Fitting a nanobody to an ABM domain

A protein surface that mixes hydrocarbon with charge poses a double problem. Its nonpolar side chains need a partner of complementary shape, while any charged or backbone groups covered in the process need something to replace the water they lose. The site considered here, on an ABM domain-containing protein from Alphaproteobacteria, sets valine, proline, isoleucine and phenylalanine beside both acidic and basic residues. The binder is a nanobody of 113 residues. All structures and binding outcomes described here are computed, and none is measured.

Target sequence: MVVREWQGRAEYDRRAVYPAHFHERVLPELRGTPGFLGAELLIADHGGEIEFKVMTRWESMDAIRSFAGDNLTKAVVEPGAIAALIDFDDQVTHYTLLESFWTMACN

Starting nanobody: DVQLVESGGGLVQPGGSLRLSCAASESLSDIYLLAWYRQGPGEQRELVAVIQDGRPPSYADSVKGRFTISRDNAKNMVYLLMSNLRPEDTAVYYCNRNKRSPWGQGTQVTVSS

The predicted pose of the binder on its target:
Amino acid sequence: MVVREWQGRAEYDRRAVYPAHFHERVLPELRGTPGFLGAELLIADHGGEIEFKVMTRWESMDAIRSFAGDNLTKAVVEPGAIAALIDFDDQVTHYTLLESFWTMACN
Amino acid sequence: DVQLVESGGGLVQPGGSLRLSCAASESLSDIYLLAWYRQGPGEQRELVAVIQDGRPPSYADSVKGRFTISRDNAKNMVYLLMSNLRPEDTAVYYCNRNKRSPWGQGTQVTVSS
């Protein structure tokens, strides 16, 4: 299992724009991609500047290639993300997932 | 920061064409993504076209089918070919990597009816 990490930054007053774009455009495309396993959208407030981090989970690097193309280390940045953010990463980081632990979901 | 210099604007009749140029101060091969923006009179700056390495270009709905973005890494240039221009396309055009990077002076496009 591979985790693909990307981040971007937004103005506080526009903090709702990227999550809307992610939900409406990015996530549907991801869910339609073979080998996509899941995604997390994280937010942090750094004194009025908003950080978003997108963590996507994939079966393999080959699954990521079908989404991102042959240049795997380059970010896939759609026009909606460019419009929503003040800057964003050109590059992504890939991690091999060594261990995952979750408390049993009783709630 | 990379410096980006816009040029190629001018006065054109409706239905005319222009090619805008964006010259980079650093190697364009180190610049993964470039975009054209425009700002009309009294309007906010809006995204027009995007070019990324290894991907098809993307366009705002208002210019789709009329504008073409391209890059020439050997010449360190990004272009915006504008065809079938309309008065609504009148704006200052900018190229940039993102909104945080410094904006250039832009290049004025005027489509007079």
């Amino acid at each position: 299992m591979v985790v693909r990490e990307w981040q971007g930054r937004a103005e506080y007053d526009r903090r709702a724009v990227y999550p809307a774009h992610f939900h409406e455009r990015v996530l549907p495309e991801l869910r339609g991609t073979p080998g996509f396993l899941g995604a997390e959208l994280l937010i942090a407030d750094h004194g009025g500047e908003i950080e978003f981090k997108v963590m996507t989970r994939w079966e393999s690097m080959d699954a990521i290639r079908s989404f991102a193309g042959d240049n795997l280390t380059k970010a896939v940045v759609e026009p909606g993300a460019i419009a929503a953010l003040i800057d964003f990463d050109d590059q992504v980081t890939h991690y091999t997932l060594l261990e995952s632990f979750w408390t049993m979901a009783c709630n | 920061d990379v410096q980006l210099v816009e040029s190629g604007g001018g006065l054109v009749q409706p239905g005319g064409s222009l090619r805008l140029s964006c010259a980079a101060s650093e190697s364009l091969s180190d610049i993964y993504l470039l975009a054209w923006y425009r700002q009309g009179p009294g309007e906010q700056r809006e995204l027009v076209a995007v070019i990324q390495d290894g991907r098809p270009p993307s366009y705002a709905d208002s210019v789709k089918g009329r504008f073409t973005i391209s890059r020439d890494n050997a010449k360190n240039m990004v272009y915006l070919l504008m065809s079938n221009l309309r008065p609504e396309d009148t704006a200052v055009y900018y190229c940039n990597r993102n909104k945080r990077s410094p904006w250039g002076q832009g290049t004025q496009v005027t489509v007079s009816s």

Numbering runs sequentially along each chain and follows no antibody convention. In the starting model, the binder's L33 (CDR1), L47 (framework) and V50 (CDR2) gather around target I82, with L33 also touching target V77 and F88. CDR3 lies against the target strand that runs from I86 to F88. Each candidate is made from the current lead, initially this design, and compared with it. Substitutions always refer to the binder.

The first candidate, R100→A, is predicted to perform worse than the current lead. In CDR3, R100 forms salt bridges with target E49 and D87, rests against I86 and D87, and shares a backbone hydrogen bond with I86. Alanine has neither the charge nor the reach, and the variant cannot be placed reliably on the target. The arginine's acidic partners apparently outweigh its closeness to the positive target R9.

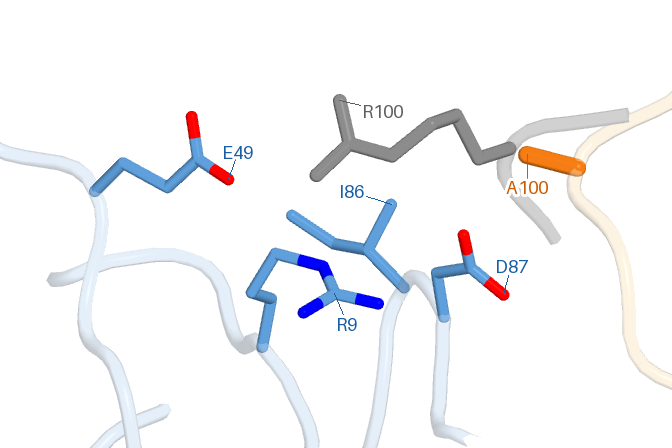
R100→A near target R9, E49, I86 and D87, with the old side chain in gray, the new one in orange and target residues in blue. In every panel, a dashed line is a polar contact in that particular model; a bond that most other predictions lack is treated as absent in the text.

The Y32→D + Q52→Y + N98→Y + R100→N variant is judged far worse in predicted binding. No dependable pose emerges. Besides removing the R100 salt bridges, it replaces Q52, which hydrogen-bonds to the backbone of target V77, puts a ring where N98 meets D87 and F88, and introduces an acid where Y32 touches the acidic target D90. Any of these could contribute.

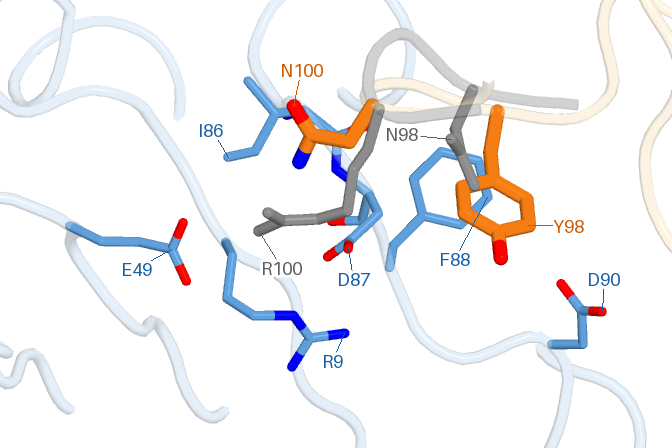
R100→N and N98→Y laid onto the earlier design's pose, with target R9, E49, I86, D87, F88 and D90.

R100→Y on its own is a heavy loser for predicted binding. Its position on the target is again uncertain. Tyrosine restores the bulk that alanine lacks, but cannot form salt bridges with target E49 and D87. Together, the two single substitutions suggest that size is no replacement for charge here.

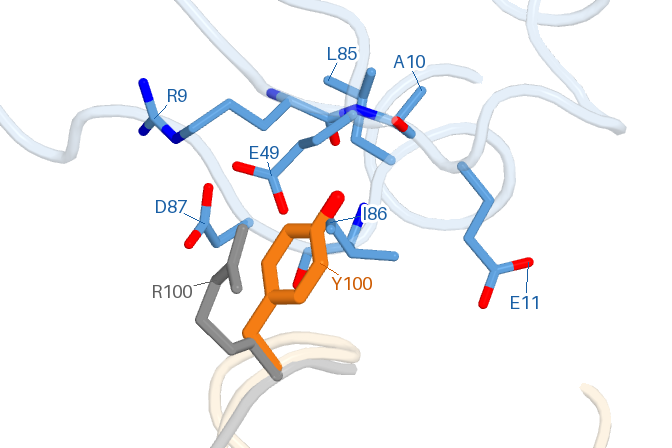
R100→Y laid onto the earlier design's pose, with target R9, E11, E49, I86 and D87.

The computed effect of R55→Y + S58→A + R97→V + N98→H is strongly detrimental. In the lead, CDR2 residues R55 and S58 touch target V76 and P79 respectively, while in CDR3, R97 grazes target F88 and D90 and N98 lies against D87 and F88. With both loops altered and no trustworthy model of the complex, the loss cannot be traced to one position.

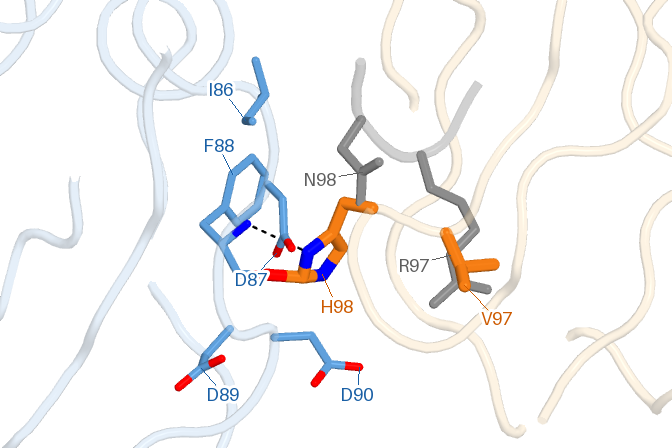
N98→H and R97→V beside target I86, D87, F88, D89 and D90.

Following Y32→W + Q52→V + R55→Y + S58→F, the complex is predicted to be much less stable. Three positions gain larger rings, and valine lacks the amide with which Q52 can hydrogen-bond to the target V77 backbone. Crowding and the missing polar group are both plausible causes, but the prediction settles on no arrangement that could distinguish them.

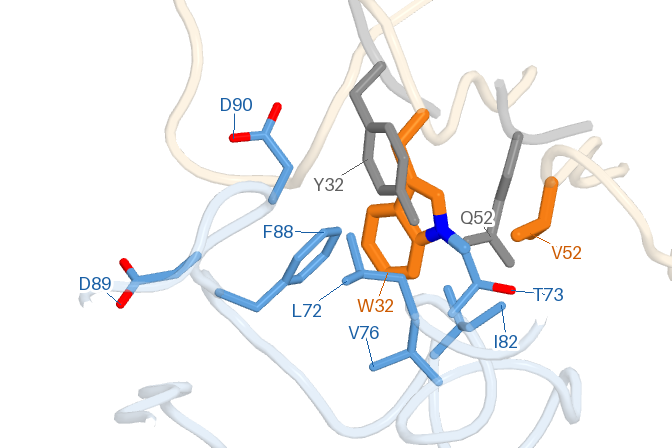
Y32→W and Q52→V with target L72, T73, V76, I82, F88 and D90.

With D30→S + Y32→L, the modelled complex seems more tightly bound. Position 30 in CDR1 has no steady target contact before or after. L32 keeps the tyrosine's contacts with target K74, A75 and D90, while giving up its hydrogen bond to the A75 backbone. Leucine may fit this spot more comfortably, or removing an acid may help indirectly; the two effects are not separated. Both substitutions pass into the current lead.

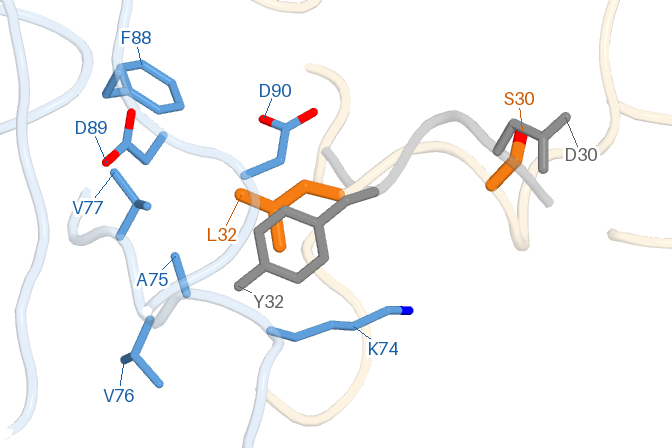
Y32→L and D30→S with target K74, A75, V77, F88 and D90.

The D53→E form is expected to perform on a par with the current lead. Either acid at this CDR2 position makes a salt bridge with target K74. A lysine is long and flexible, which probably lets it accommodate the extra methylene without gain or penalty. The lead keeps D53.

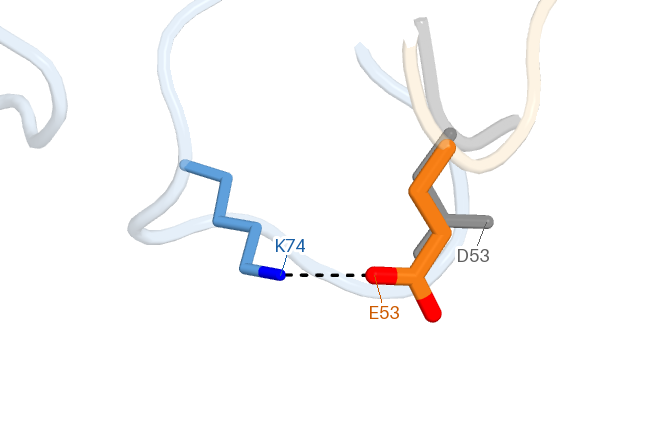
D53→E beside target K74.

The L32→I + S58→I variant is judged far worse in computed binding. I32 still touches target K74 and D90, but trades A75 for V77 and F88, and I58 meets target P79 as serine does. Elsewhere, binder N98 loses contact with target F88. Isoleucine branches close to the backbone and may shift the fit at either position, although the contacts alone hardly explain so large a drop.

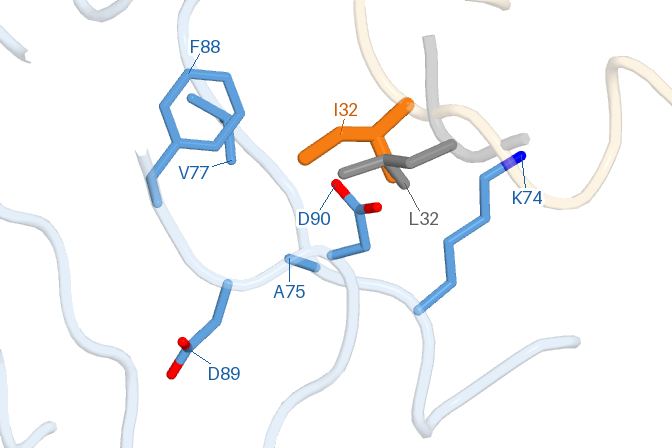
L32→I with target K74, A75, V77, F88 and D90.

Q52→M + D53→Q + S58→L + R100→H is, by prediction, a substantial loser for binding. It replaces the residues that hydrogen-bond to target V77 and pair with K74, E49 and D87, and no convincing pose remains. Histidine is shorter than arginine and mostly uncharged at neutral pH, so it is an unlikely stand-in, but the four changes are tested only together.

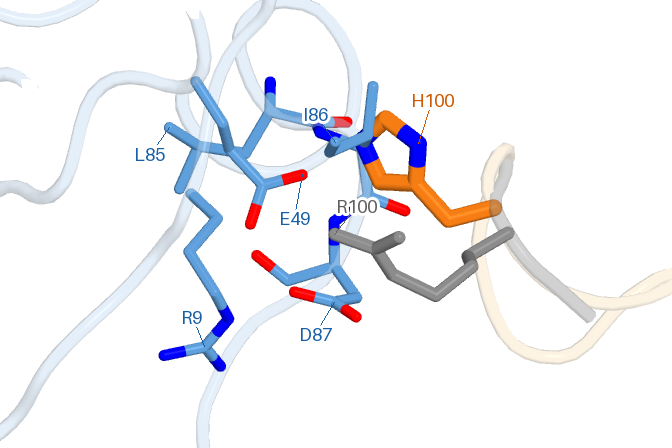
R100→H laid onto the earlier design's pose, with target R9, E49, L85, I86 and D87.

The predicted effect of L32→G + V50→L + R55→Y + N98→F is severely detrimental. Glycine removes the side chain that meets target K74, A75 and D90, while bulkier groups arrive where the lead touches I82, V76, D87 and F88. A gap in one place and crowding in others could be responsible, though the binder's placement is too uncertain to show it.

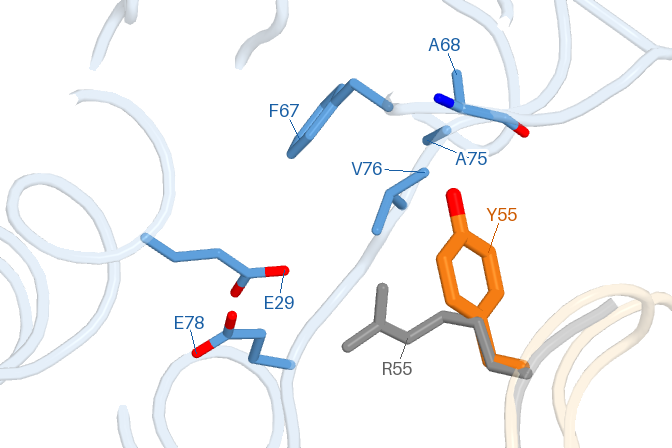
R55→Y laid onto the earlier design's pose, with target E29, F67, A68, A75, V76 and E78.

Following S58→Y, the modelled complex is more stable. This CDR2 position touches target P79, a helix residue, both before and after. Aromatic faces associate well with proline rings, so the gain probably comes from a broader, better-matched contact with the same partner. Y58 is carried forward, and in this new lead binder R55 also forms a salt bridge with target E78.

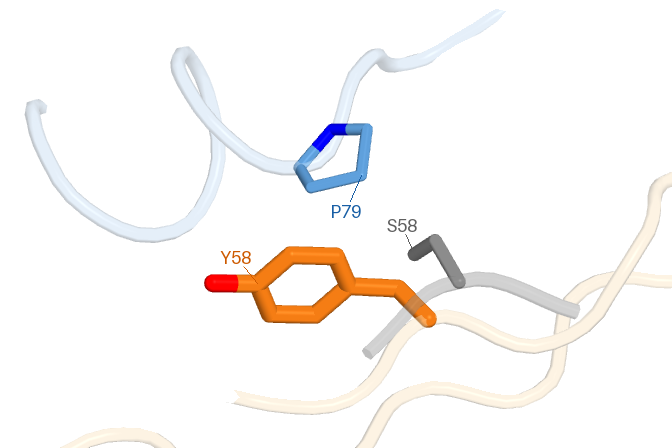
S58→Y beside target P79.

With L32→A + R55→K + Y58→R + N98→Q, the computed complex seems far more loosely bound. The candidate trims L32, removes the ring from target P79, changes the basic group facing E78, and lengthens the amide beside D87 and F88. It yields no reliable pose, so even the conservative-looking substitutions cannot be assumed harmless.

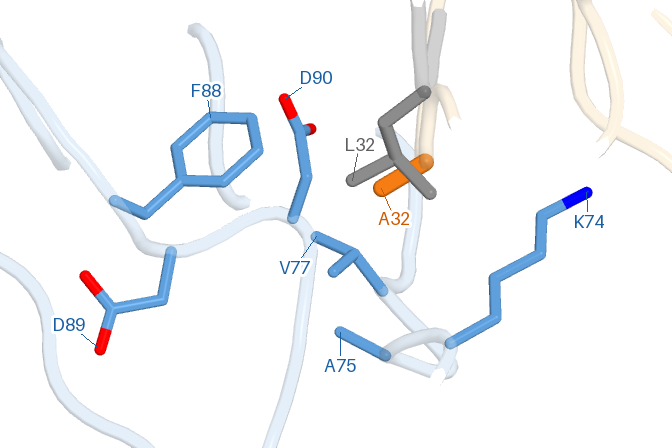
L32→A with target K74, A75, V77, F88 and D90.

Taken alone, R55→Y is predicted to perform far worse than the current lead. Arginine touches target V76 and pairs with E78, whereas tyrosine lies against E78 and P79. Farther away, binder L33 loses target V77, and binder K99 loses its hydrogen bond to the A83 backbone. These distant changes suggest that the rigid ring disturbs how the nanobody sits, beyond simply removing a charge. It may also have burdened the earlier combinations containing it.

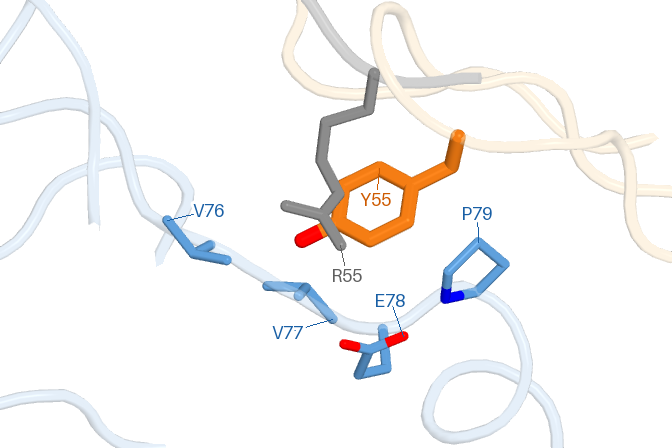
R55→Y with target V76, V77, E78 and P79.

The K99→R variant is judged equivalent to the current lead in predicted binding. Both CDR3 residues hydrogen-bond to the backbone of target A83, touch I86 and pair with it backbone to backbone. The close approach to the positive target R14 disappears, and binder S29 gains a backbone hydrogen bond to target K74, but neither brings a net advantage. K99 stays in the lead.

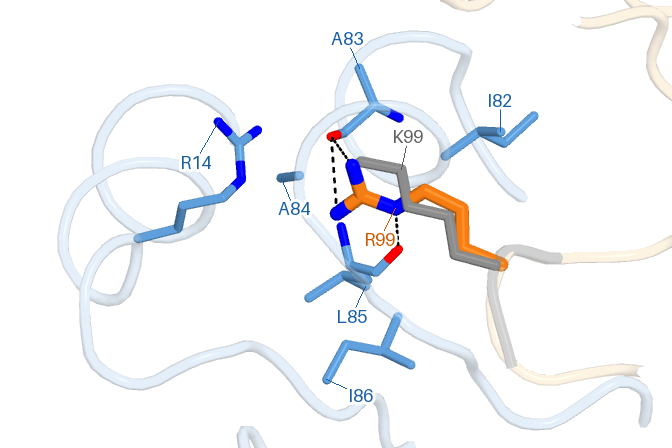
K99→R with target R14, I82, A83, L85 and I86.

Y58→F is neutral for modelled binding. Phenylalanine keeps the contact with target P79 while lacking the hydroxyl group, which suggests that the ring supplies most of tyrosine's benefit. The lead retains Y58.

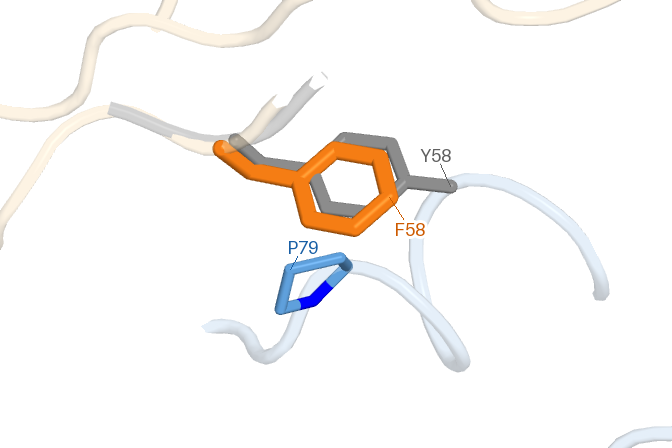
Y58→F beside target P79.

The effect of Y58→I on predicted binding is strongly detrimental. Isoleucine still touches target P79, so the identity of the partner does not explain the result. Shape is the likelier cause: a branched aliphatic group cannot present a flat face to proline, and hydrophobicity alone seems insufficient.

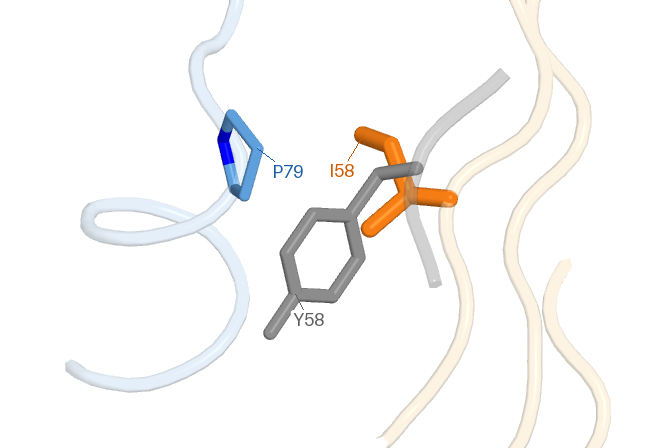
Y58→I beside target P79.

Following L33→M + R100→Y, the complex is expected to be much less stable. Methionine replaces a leucine nestled among target V77, I82 and F88, tyrosine again removes the salt bridges to E49 and D87, and the pose becomes indeterminate. Since R100→Y alone already produces a large predicted loss, little can be inferred about M33.

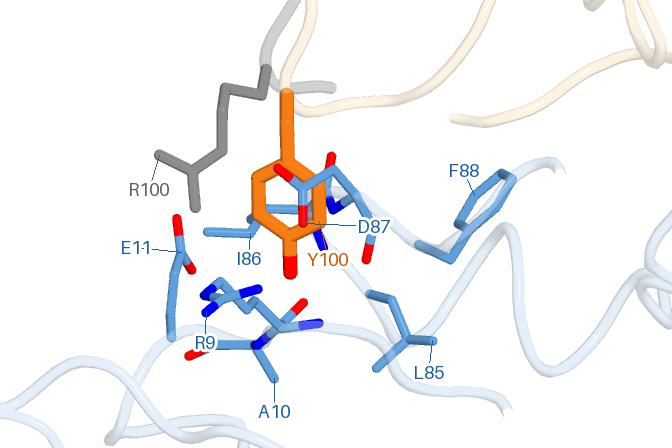
R100→Y laid onto the earlier design's pose, with target R9, E11, L85, I86, D87 and F88.

With S29→E + R55→Q + K99→R + S101→K, the predicted complex seems more tightly bound. R99 now forms a salt bridge with target E11 and hydrogen-bonds to the backbone of L85 in place of A83, keeping its hold on I86 and remaining near R14. Q55 touches target V76 without the E78 salt bridge, and binder L33 loses V77. E29 gives up serine's slight contact with target K74, while position 101 has no steady partner in either form. The E11 pairing may help, but K99→R alone is neutral, so the gain belongs to the combination. All four substitutions enter the current lead.

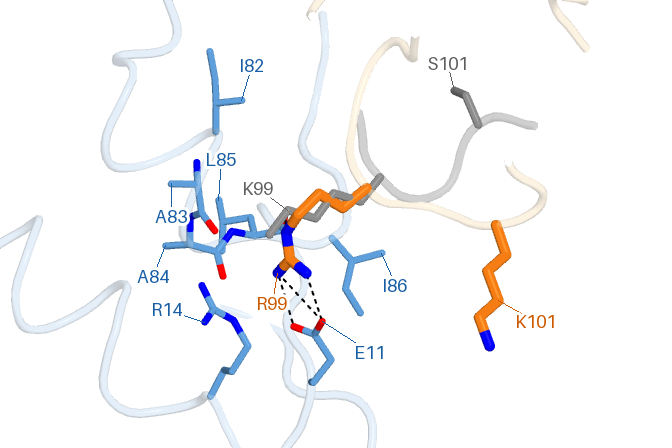
K99→R and S101→K with target E11, R14, A83, L85 and I86.

The L32→F + Q52→E + Q55→V + R100→K form is computed to perform far worse than the current lead. It has no well-defined pose. Glutamate cannot donate a hydrogen bond to the target V77 backbone as glutamine can, and lysine keeps the charge facing E49 and D87 but lacks arginine's broad guanidinium group. The altered shapes at positions 32 and 55 may matter too.

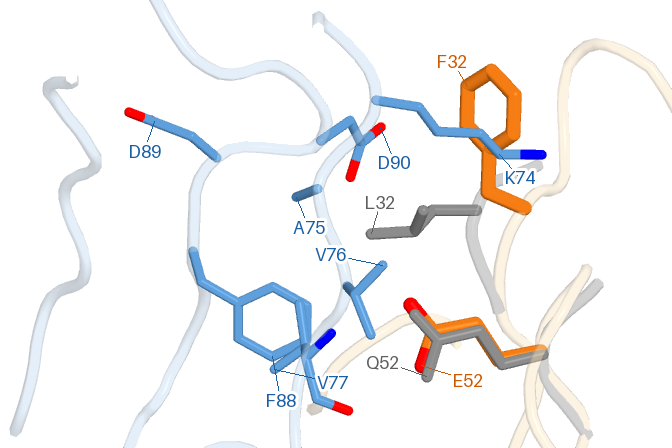
L32→F and Q52→E laid onto the earlier design's pose, with target K74, A75, V76, V77, F88 and D90.

The best design overall therefore carries S29→E + D30→S + Y32→L + R55→Q + S58→Y + K99→R + S101→K. Its predicted binding is far better than that of the starting nanobody, although the modelled interface is only moderately certain.

Final nanobody: DVQLVESGGGLVQPGGSLRLSCAASESLESILLLAWYRQGPGEQRELVAVIQDGQPPYYADSVKGRFTISRDNAKNMVYLLMSNLRPEDTAVYYCNRNRRKPWGQGTQVTVSS

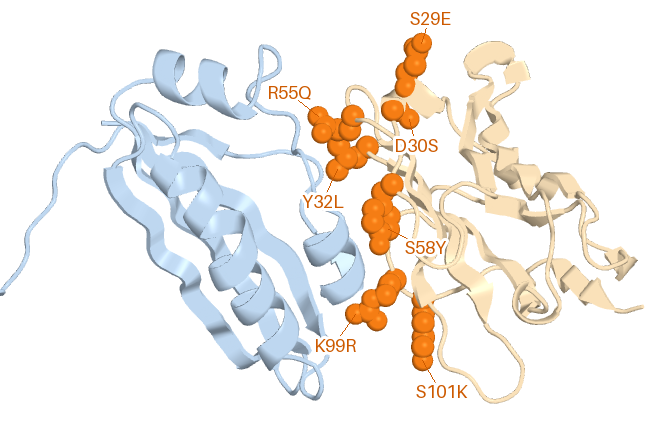
The whole final complex, with the target in pale blue, the binder in pale orange and the side chains that differ from the start as orange spheres.

For this target, the predictions favor a nonpolar center bordered by well-placed polar groups. The clearest preferences are arginine at binder position 100, pairing with target E49 and D87, and tyrosine or phenylalanine at 58, against P79. Binder L33, L47 and V50 cover target I82, though none is tested alone. Position 99 accepts lysine or arginine, and its backbone joins that of 100 in bonding to target I86. Position 53 accepts either acid opposite target K74.

The favored design also has leucine at 32, glutamine at 52 for the target V77 backbone, glutamine at 55 against V76, arginine at 97 paired with D90, and asparagine at 98 against D87 and F88, although their individual contributions remain unresolved. The predictions argue against alanine or tyrosine at 100, isoleucine at 58 and tyrosine at 55, and against remodelling many established contacts at once.